Researcher: A tryptophan on a loop stands out at this site on our target, an SCP domain-containing protein from Actinomycetes.

The target sequence is: MFDLVRRTALAAAAPAALLALTAAPAHAVAGGPTTEQVLMAEVVALTNQERMANGCGELAVDEELTIASVRQAHYMAATGDFGHIGWRGSTFETRTEAVGYDYVAAENIGWGYSGPDEVMVAWMNSPAHRANILNCTVRSFGAGVQRAANGTFYWTQVFGYR

The starting minibinder, of 89 residues, is: MADETFEERLQNLLKNGKISEARAEKYRSAYEQLLGMPKNYQEILAEINEYDRANRGGDDDDLFPPPPPRDRDRDRDRDRDKDGKRRII

Modeller: All structures and binding outcomes here are computed, not measured. Each step is compared with the baseline, the best design so far. The starting binder has no reliable predicted position on the target.

Researcher: Do L35W and K85R make a stronger binder, a weaker one, or neither?

Modeller: Neither, by prediction. Binder Leu35, in helix 2, gains bulk and loop residue 85 stays positive, but placement remains uncertain.

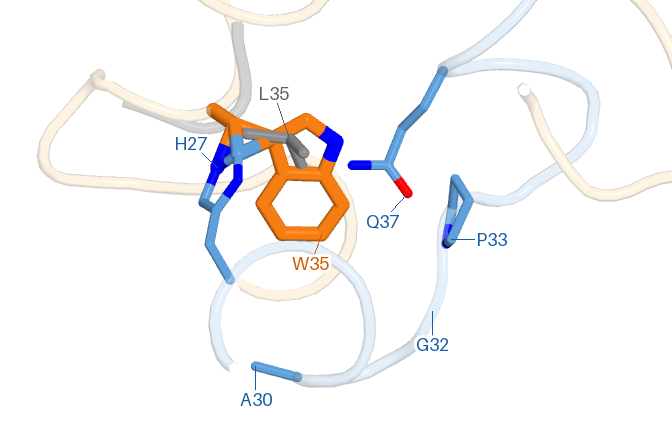
L35W, with the old side chain gray, the new one orange, and target residues including Pro33 and Gln37 blue. The close-ups each come from a single predicted structure, whose polar contacts are dashed; a bond that most other predictions lack is treated as absent in the text.

Researcher: Is complex formation favoured or disfavoured by Y41Q with P65W?

Modeller: It is predicted to be essentially unaffected. The binder loses an aromatic ring in helix 3 and gains one in a loop, without settling on the target.

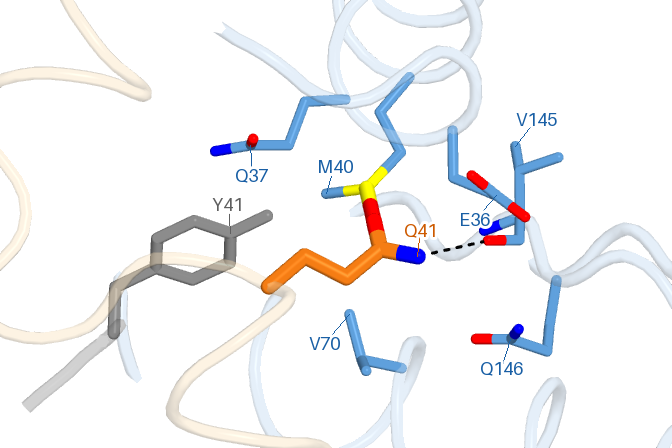
Y41Q with target Glu36, Gln37 and Met40, the old binder overlaid on the new pose.

Researcher: How would binding shift with R23Y and M37R?

Modeller: No real shift is expected. A positive charge leaves the binder's helix 2 and another appears in the following loop, with no dependable contacts to interpret.

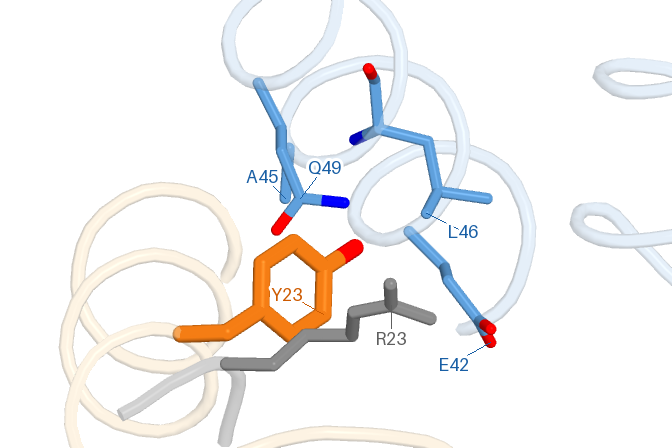
R23Y with target Glu42, Leu46 and Gln49.

Researcher: Where do Q42G and K85P fall: stronger, weaker or unchanged?

Modeller: Predicted binding is about unchanged. Glycine tends to loosen a helix, here the binder's third, and proline restricts a loop, but the complex stays ill defined.

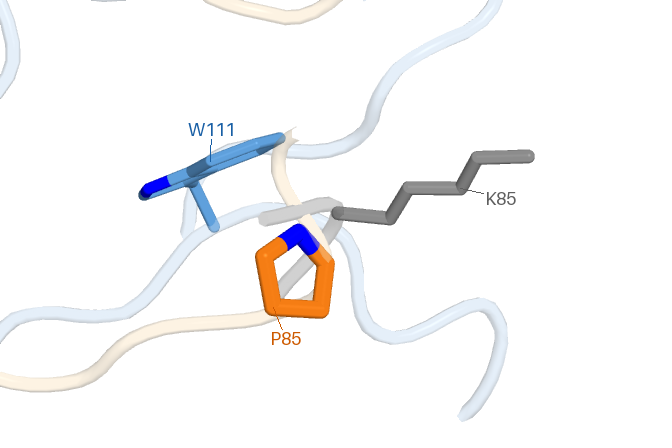
K85P with target Trp111.

Researcher: Do M37N and K85Y favour or disfavour the complex?

Modeller: They disfavour it in the prediction. One binder loop trades methionine for a shorter, polar side chain, and another trades lysine for an aromatic. Neither structure is reliable enough to explain the loss.

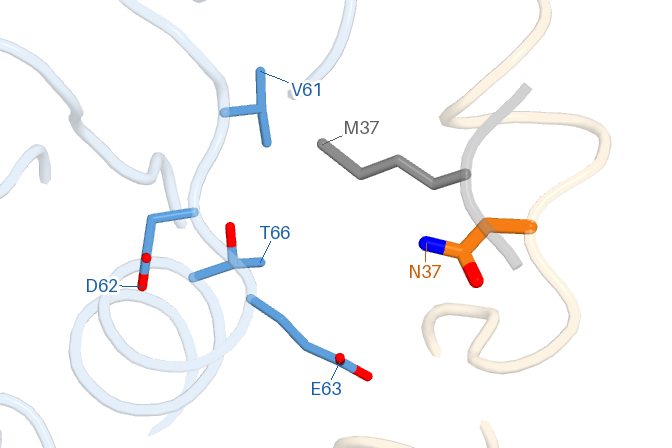
M37N with target Val61, Glu63 and Thr66.

Researcher: What happens to binding with D3W and R74D?

Modeller: It is expected to stay about level. A tryptophan near the binder's N-terminus and a charge reversal in its long loop leave placement unresolved.

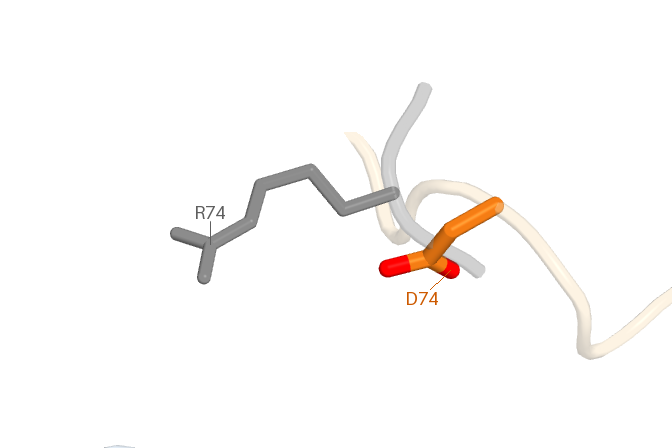
R74D, the old binder overlaid on the new pose, with no target residue near enough to draw.

Researcher: Is the binder stronger, weaker or the same with R9Q and Y27L?

Modeller: About the same, as modelled. Helix 1 loses a charge and helix 2 an aromatic ring, with no trustworthy interface emerging. The start remains the baseline.

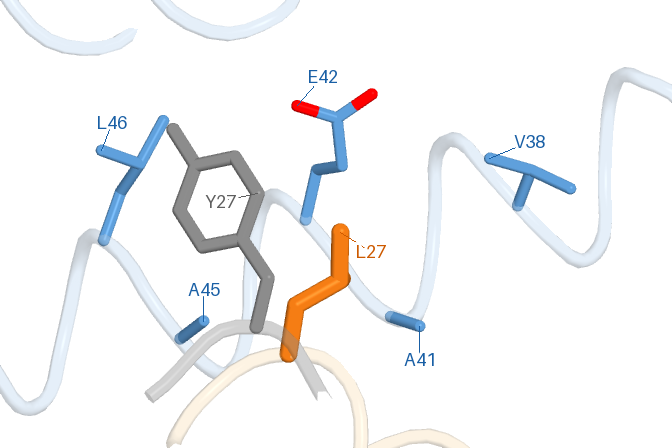
Y27L with target Glu42, Ala45 and Leu46.

Researcher: Is complex formation helped or hindered by R9Y with R86H?

Modeller: It is predicted to be greatly helped, and this becomes the baseline. The binder now has a defined position. Its Tyr9, in helix 1, rests against target Val38 and Glu42 and hydrogen bonds to the latter. Its loop residue His86 lies against target Gly112 and Tyr113, hydrogen bonding to the glycine's backbone. Both rings combine a flat surface with a polar group, which may anchor the binder better than flexible arginines. The changes arrive together, so neither takes sole credit.

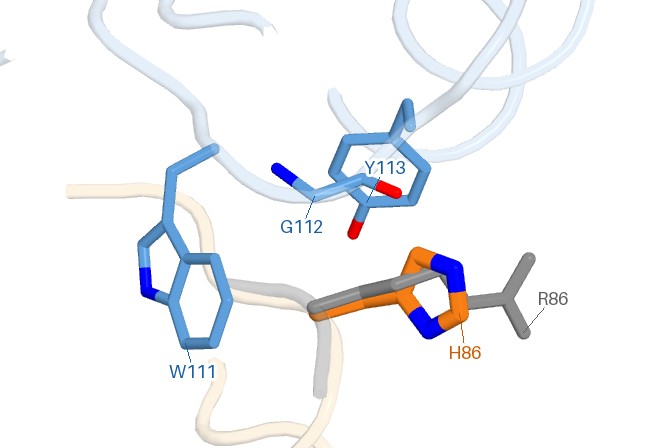
R86H with target Trp111, Gly112 and Tyr113.

Researcher: How would binding respond to N40P and I48V?

Modeller: It is predicted to strengthen greatly, and both changes carry forward. Binder position 40, in a loop, has no lasting target contact before or after. Val48, in helix 3, meets target Val70, Arg71 and His74, just as isoleucine does.

The differences lie elsewhere. Binder Met1 and Phe6 gain contact with target Thr35 and Ala41, and binder Ala2 forms a backbone hydrogen bond with target Gly32. Binder Tyr41 lets go of target Glu36 and Gln146. A stiffer loop or a smaller side chain might reseat the helices, but this step cannot separate the two.

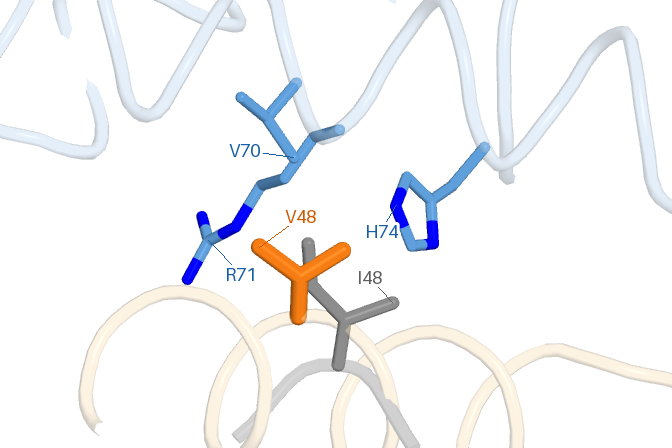
I48V with target Val70, Arg71 and His74.

Researcher: Stronger, weaker or unchanged with M37S and F64Y?

Modeller: Much weaker, by prediction, so the baseline stands. Binder Met37 lies across target Val61, Glu63 and Thr66, whereas serine offers only a hydrogen bond to Glu63. Binder loop position 64 goes from no stable contact to grazing target Arg88 and Gly89. Despite gains, including a salt bridge from binder Lys39 to target Glu63, binder Met1, Phe6 and Leu34 lose contacts. The new polar bonds seem a poor exchange for that packing.

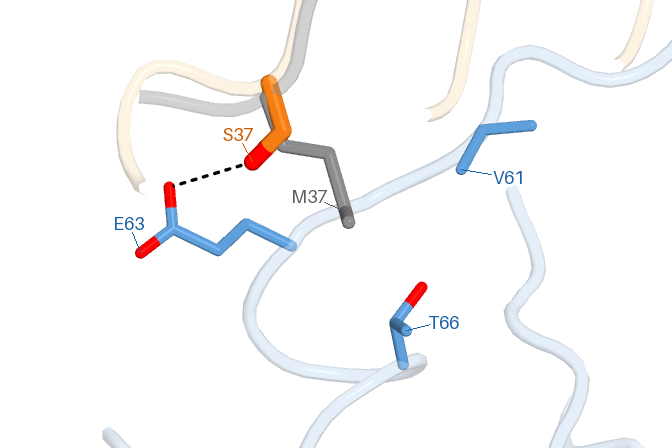
M37S with target Val61, Glu63 and Thr66.

Researcher: Do M37T and D79E favour or disfavour association?

Modeller: They strongly disfavour it, as computed. Binder Thr37 keeps only target Glu63, and Glu79 gives up the aspartate's loop contact with target Ser126. Binder Phe6 and Leu34 again lose target Ala41 and Val61. Threonine may lack methionine's reach, though D79E could contribute too.

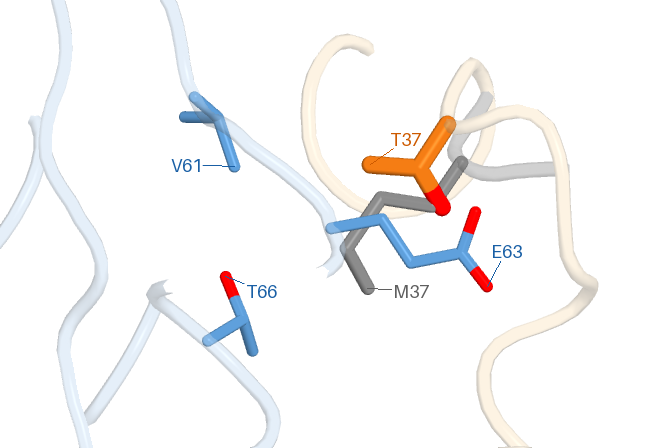
M37T with target Val61, Glu63 and Thr66.

Researcher: How would binding move if the binder took on L34E and P67A?

Modeller: It is expected to weaken sharply. Binder Leu34, in helix 2, sits against target Met40, Ala41 and Val61, while glutamate merely brushes target His27 in a shifted pose. Binder loop position 67 loses a faint contact with target Asp81. Binder Glu4 and Tyr9 find new partners, but Met1, Ala2 and Phe6 lose contacts. A charge is plausibly unwelcome on that nonpolar patch, although L34E is not isolated.

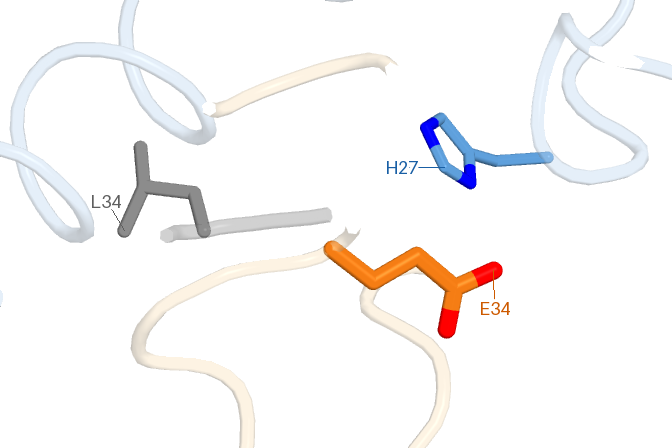
L34E with target His27, the old binder overlaid on the new pose.

Researcher: Do N55E and I89S make the binder stronger, weaker or no different?

Modeller: Little different in the prediction, so they are not kept. In helix 3, binder position 55 stays against target Trp87 and Arg88, its hydrogen bond to the arginine becoming a salt bridge. Binder Ser89 loses packing against target Gly83 and His84 but adds a hydrogen bond to His84 and retains its backbone bonds. Binder Phe6 also loses target Ala41. The terminal residue may tolerate the change because its backbone does much of the work.

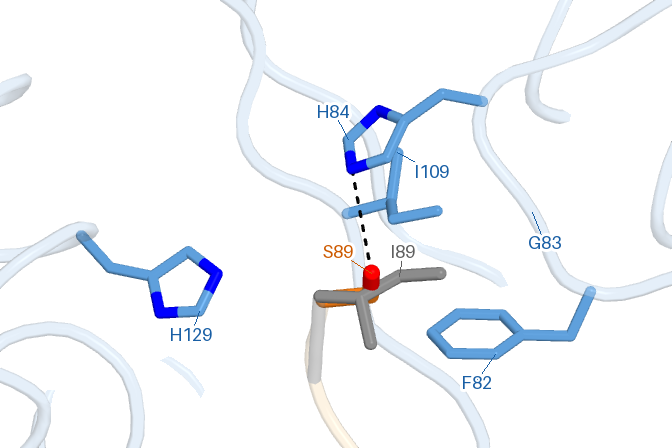
I89S with target Phe82, His84, Ile109 and His129.

Researcher: Is the complex favoured or disfavoured by D52T with K85F?

Modeller: Neither, as modelled. Binder Asp52, in helix 3, contacts and hydrogen bonds to target Trp87, while threonine only skims Trp87 and His74. Binder position 85 remains marginal beside target Trp111. That hydrogen bond appears dispensable here.

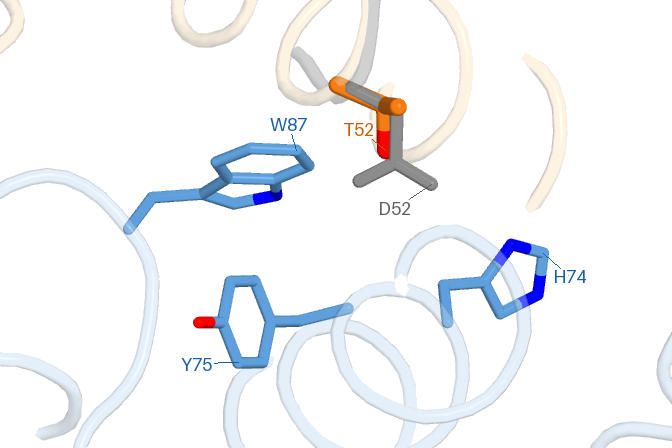
D52T with target His74, Tyr75 and Trp87.

Researcher: What would R23N and D52L do to binding?

Modeller: Predicted binding falls steeply, and the binder's position becomes uncertain. In the baseline, binder Arg23 reaches from helix 2 to lie against target Leu46 and form a salt bridge with Asp117, while binder Asp52 engages target Trp87. Since threonine is tolerated at 52, losing the long, positive arginine is the likelier cause, but leucine may carry its own cost.

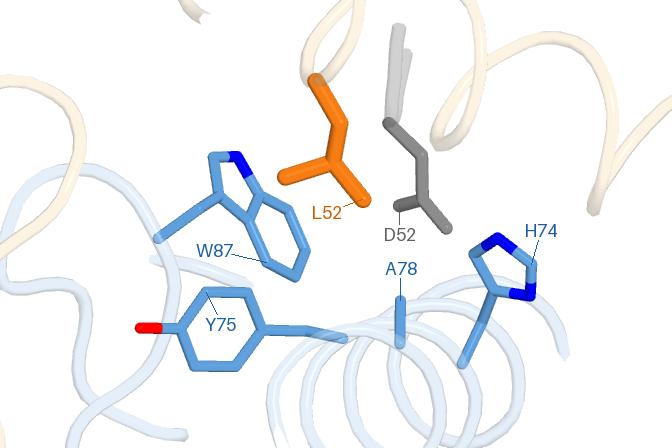
D52L with target His74, Ala78 and Trp87.

Researcher: How do M37A and R56A sort: stronger, weaker or unchanged?

Modeller: Far weaker, by prediction, with no dependable placement left. Alanine cuts back binder loop residues Met37, which covers target Val61, Glu63 and Thr66, and Arg56, which leans on target Trp87. Either loss of packing could be responsible.

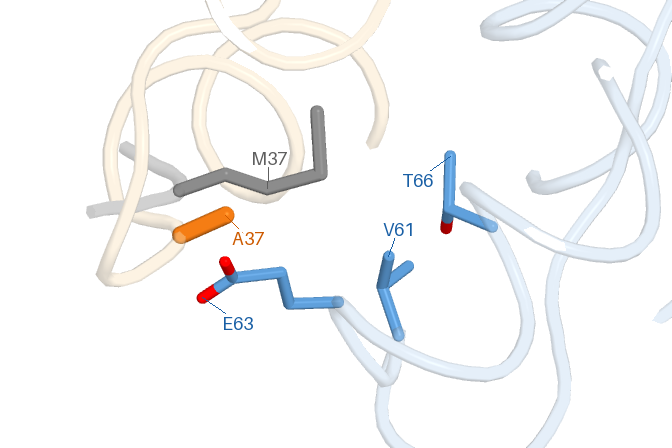
M37A with target Val61, Glu63 and Thr66.

Researcher: Do V48I and R87I favour or disfavour complex formation?

Modeller: They are predicted to disfavour it. Binder Ile48 keeps valine's partners. Binder Arg87, in the terminal strand, lies against target Phe82 and Trp111 and pairs with the Trp111 backbone. Isoleucine loses that bond and makes only glancing contacts, while binder Met1, Leu34 and Ile89 also lose packing. Arginine's length may suit those aromatic rings better, but undoing I48V could matter too.

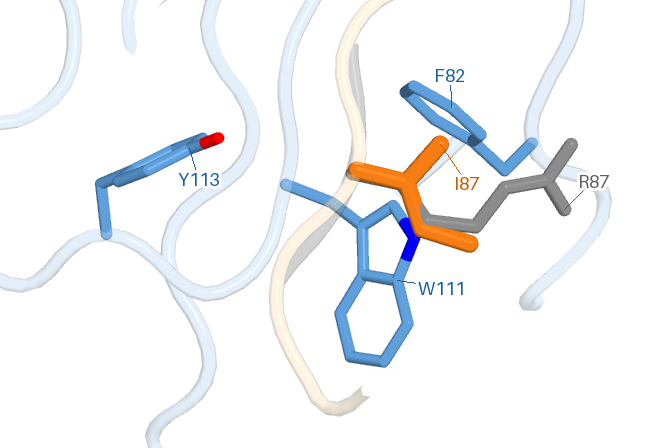
R87I with target Phe82, Trp111 and Tyr113.

Researcher: Which design comes out best overall?

Modeller: The one carrying R9Y, N40P, I48V and R86H. It has a confidently modelled interface and far better predicted binding than the start.

Its sequence is: MADETFEEYLQNLLKNGKISEARAEKYRSAYEQLLGMPKPYQEILAEVNEYDRANRGGDDDDLFPPPPPRDRDRDRDRDRDKDGKHRII

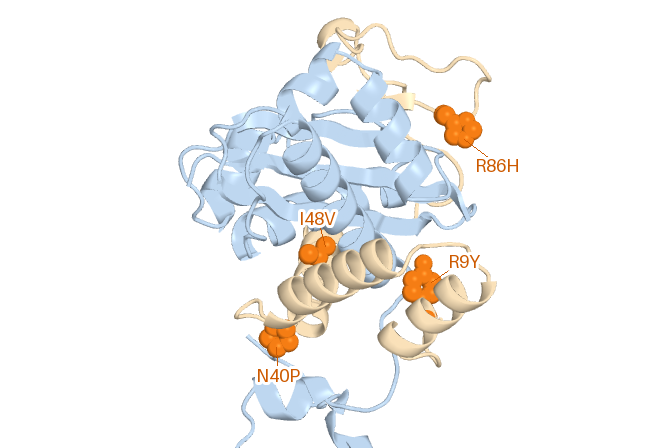
The final complex, with the target pale blue, the binder pale orange, and side chains differing from the start as orange spheres.

Researcher: What does this target want from a binder?

Modeller: The predictions favour rings that can hydrogen bond at binder positions 9 and 86, facing target Glu42 and Gly112, and the pairing of proline at 40 with valine at 48. They favour nonpolar side chains with reach, binder Leu34 and Met37, around target Val61. Arginine seems suited to binder position 23, opposite target Asp117, and to 87, where the terminal strand pairs with the target's backbone.

Near target Trp87 there is some latitude, with threonine tolerated at binder position 52 and glutamate at 55. Serine is also tolerated at 89.

The predictions argue against a negative charge at 34, shorter side chains at 37, and combinations that strip the binder's arginines at 23, 56 or 87. Because every step pairs its changes, each of these single-position preferences remains an inference.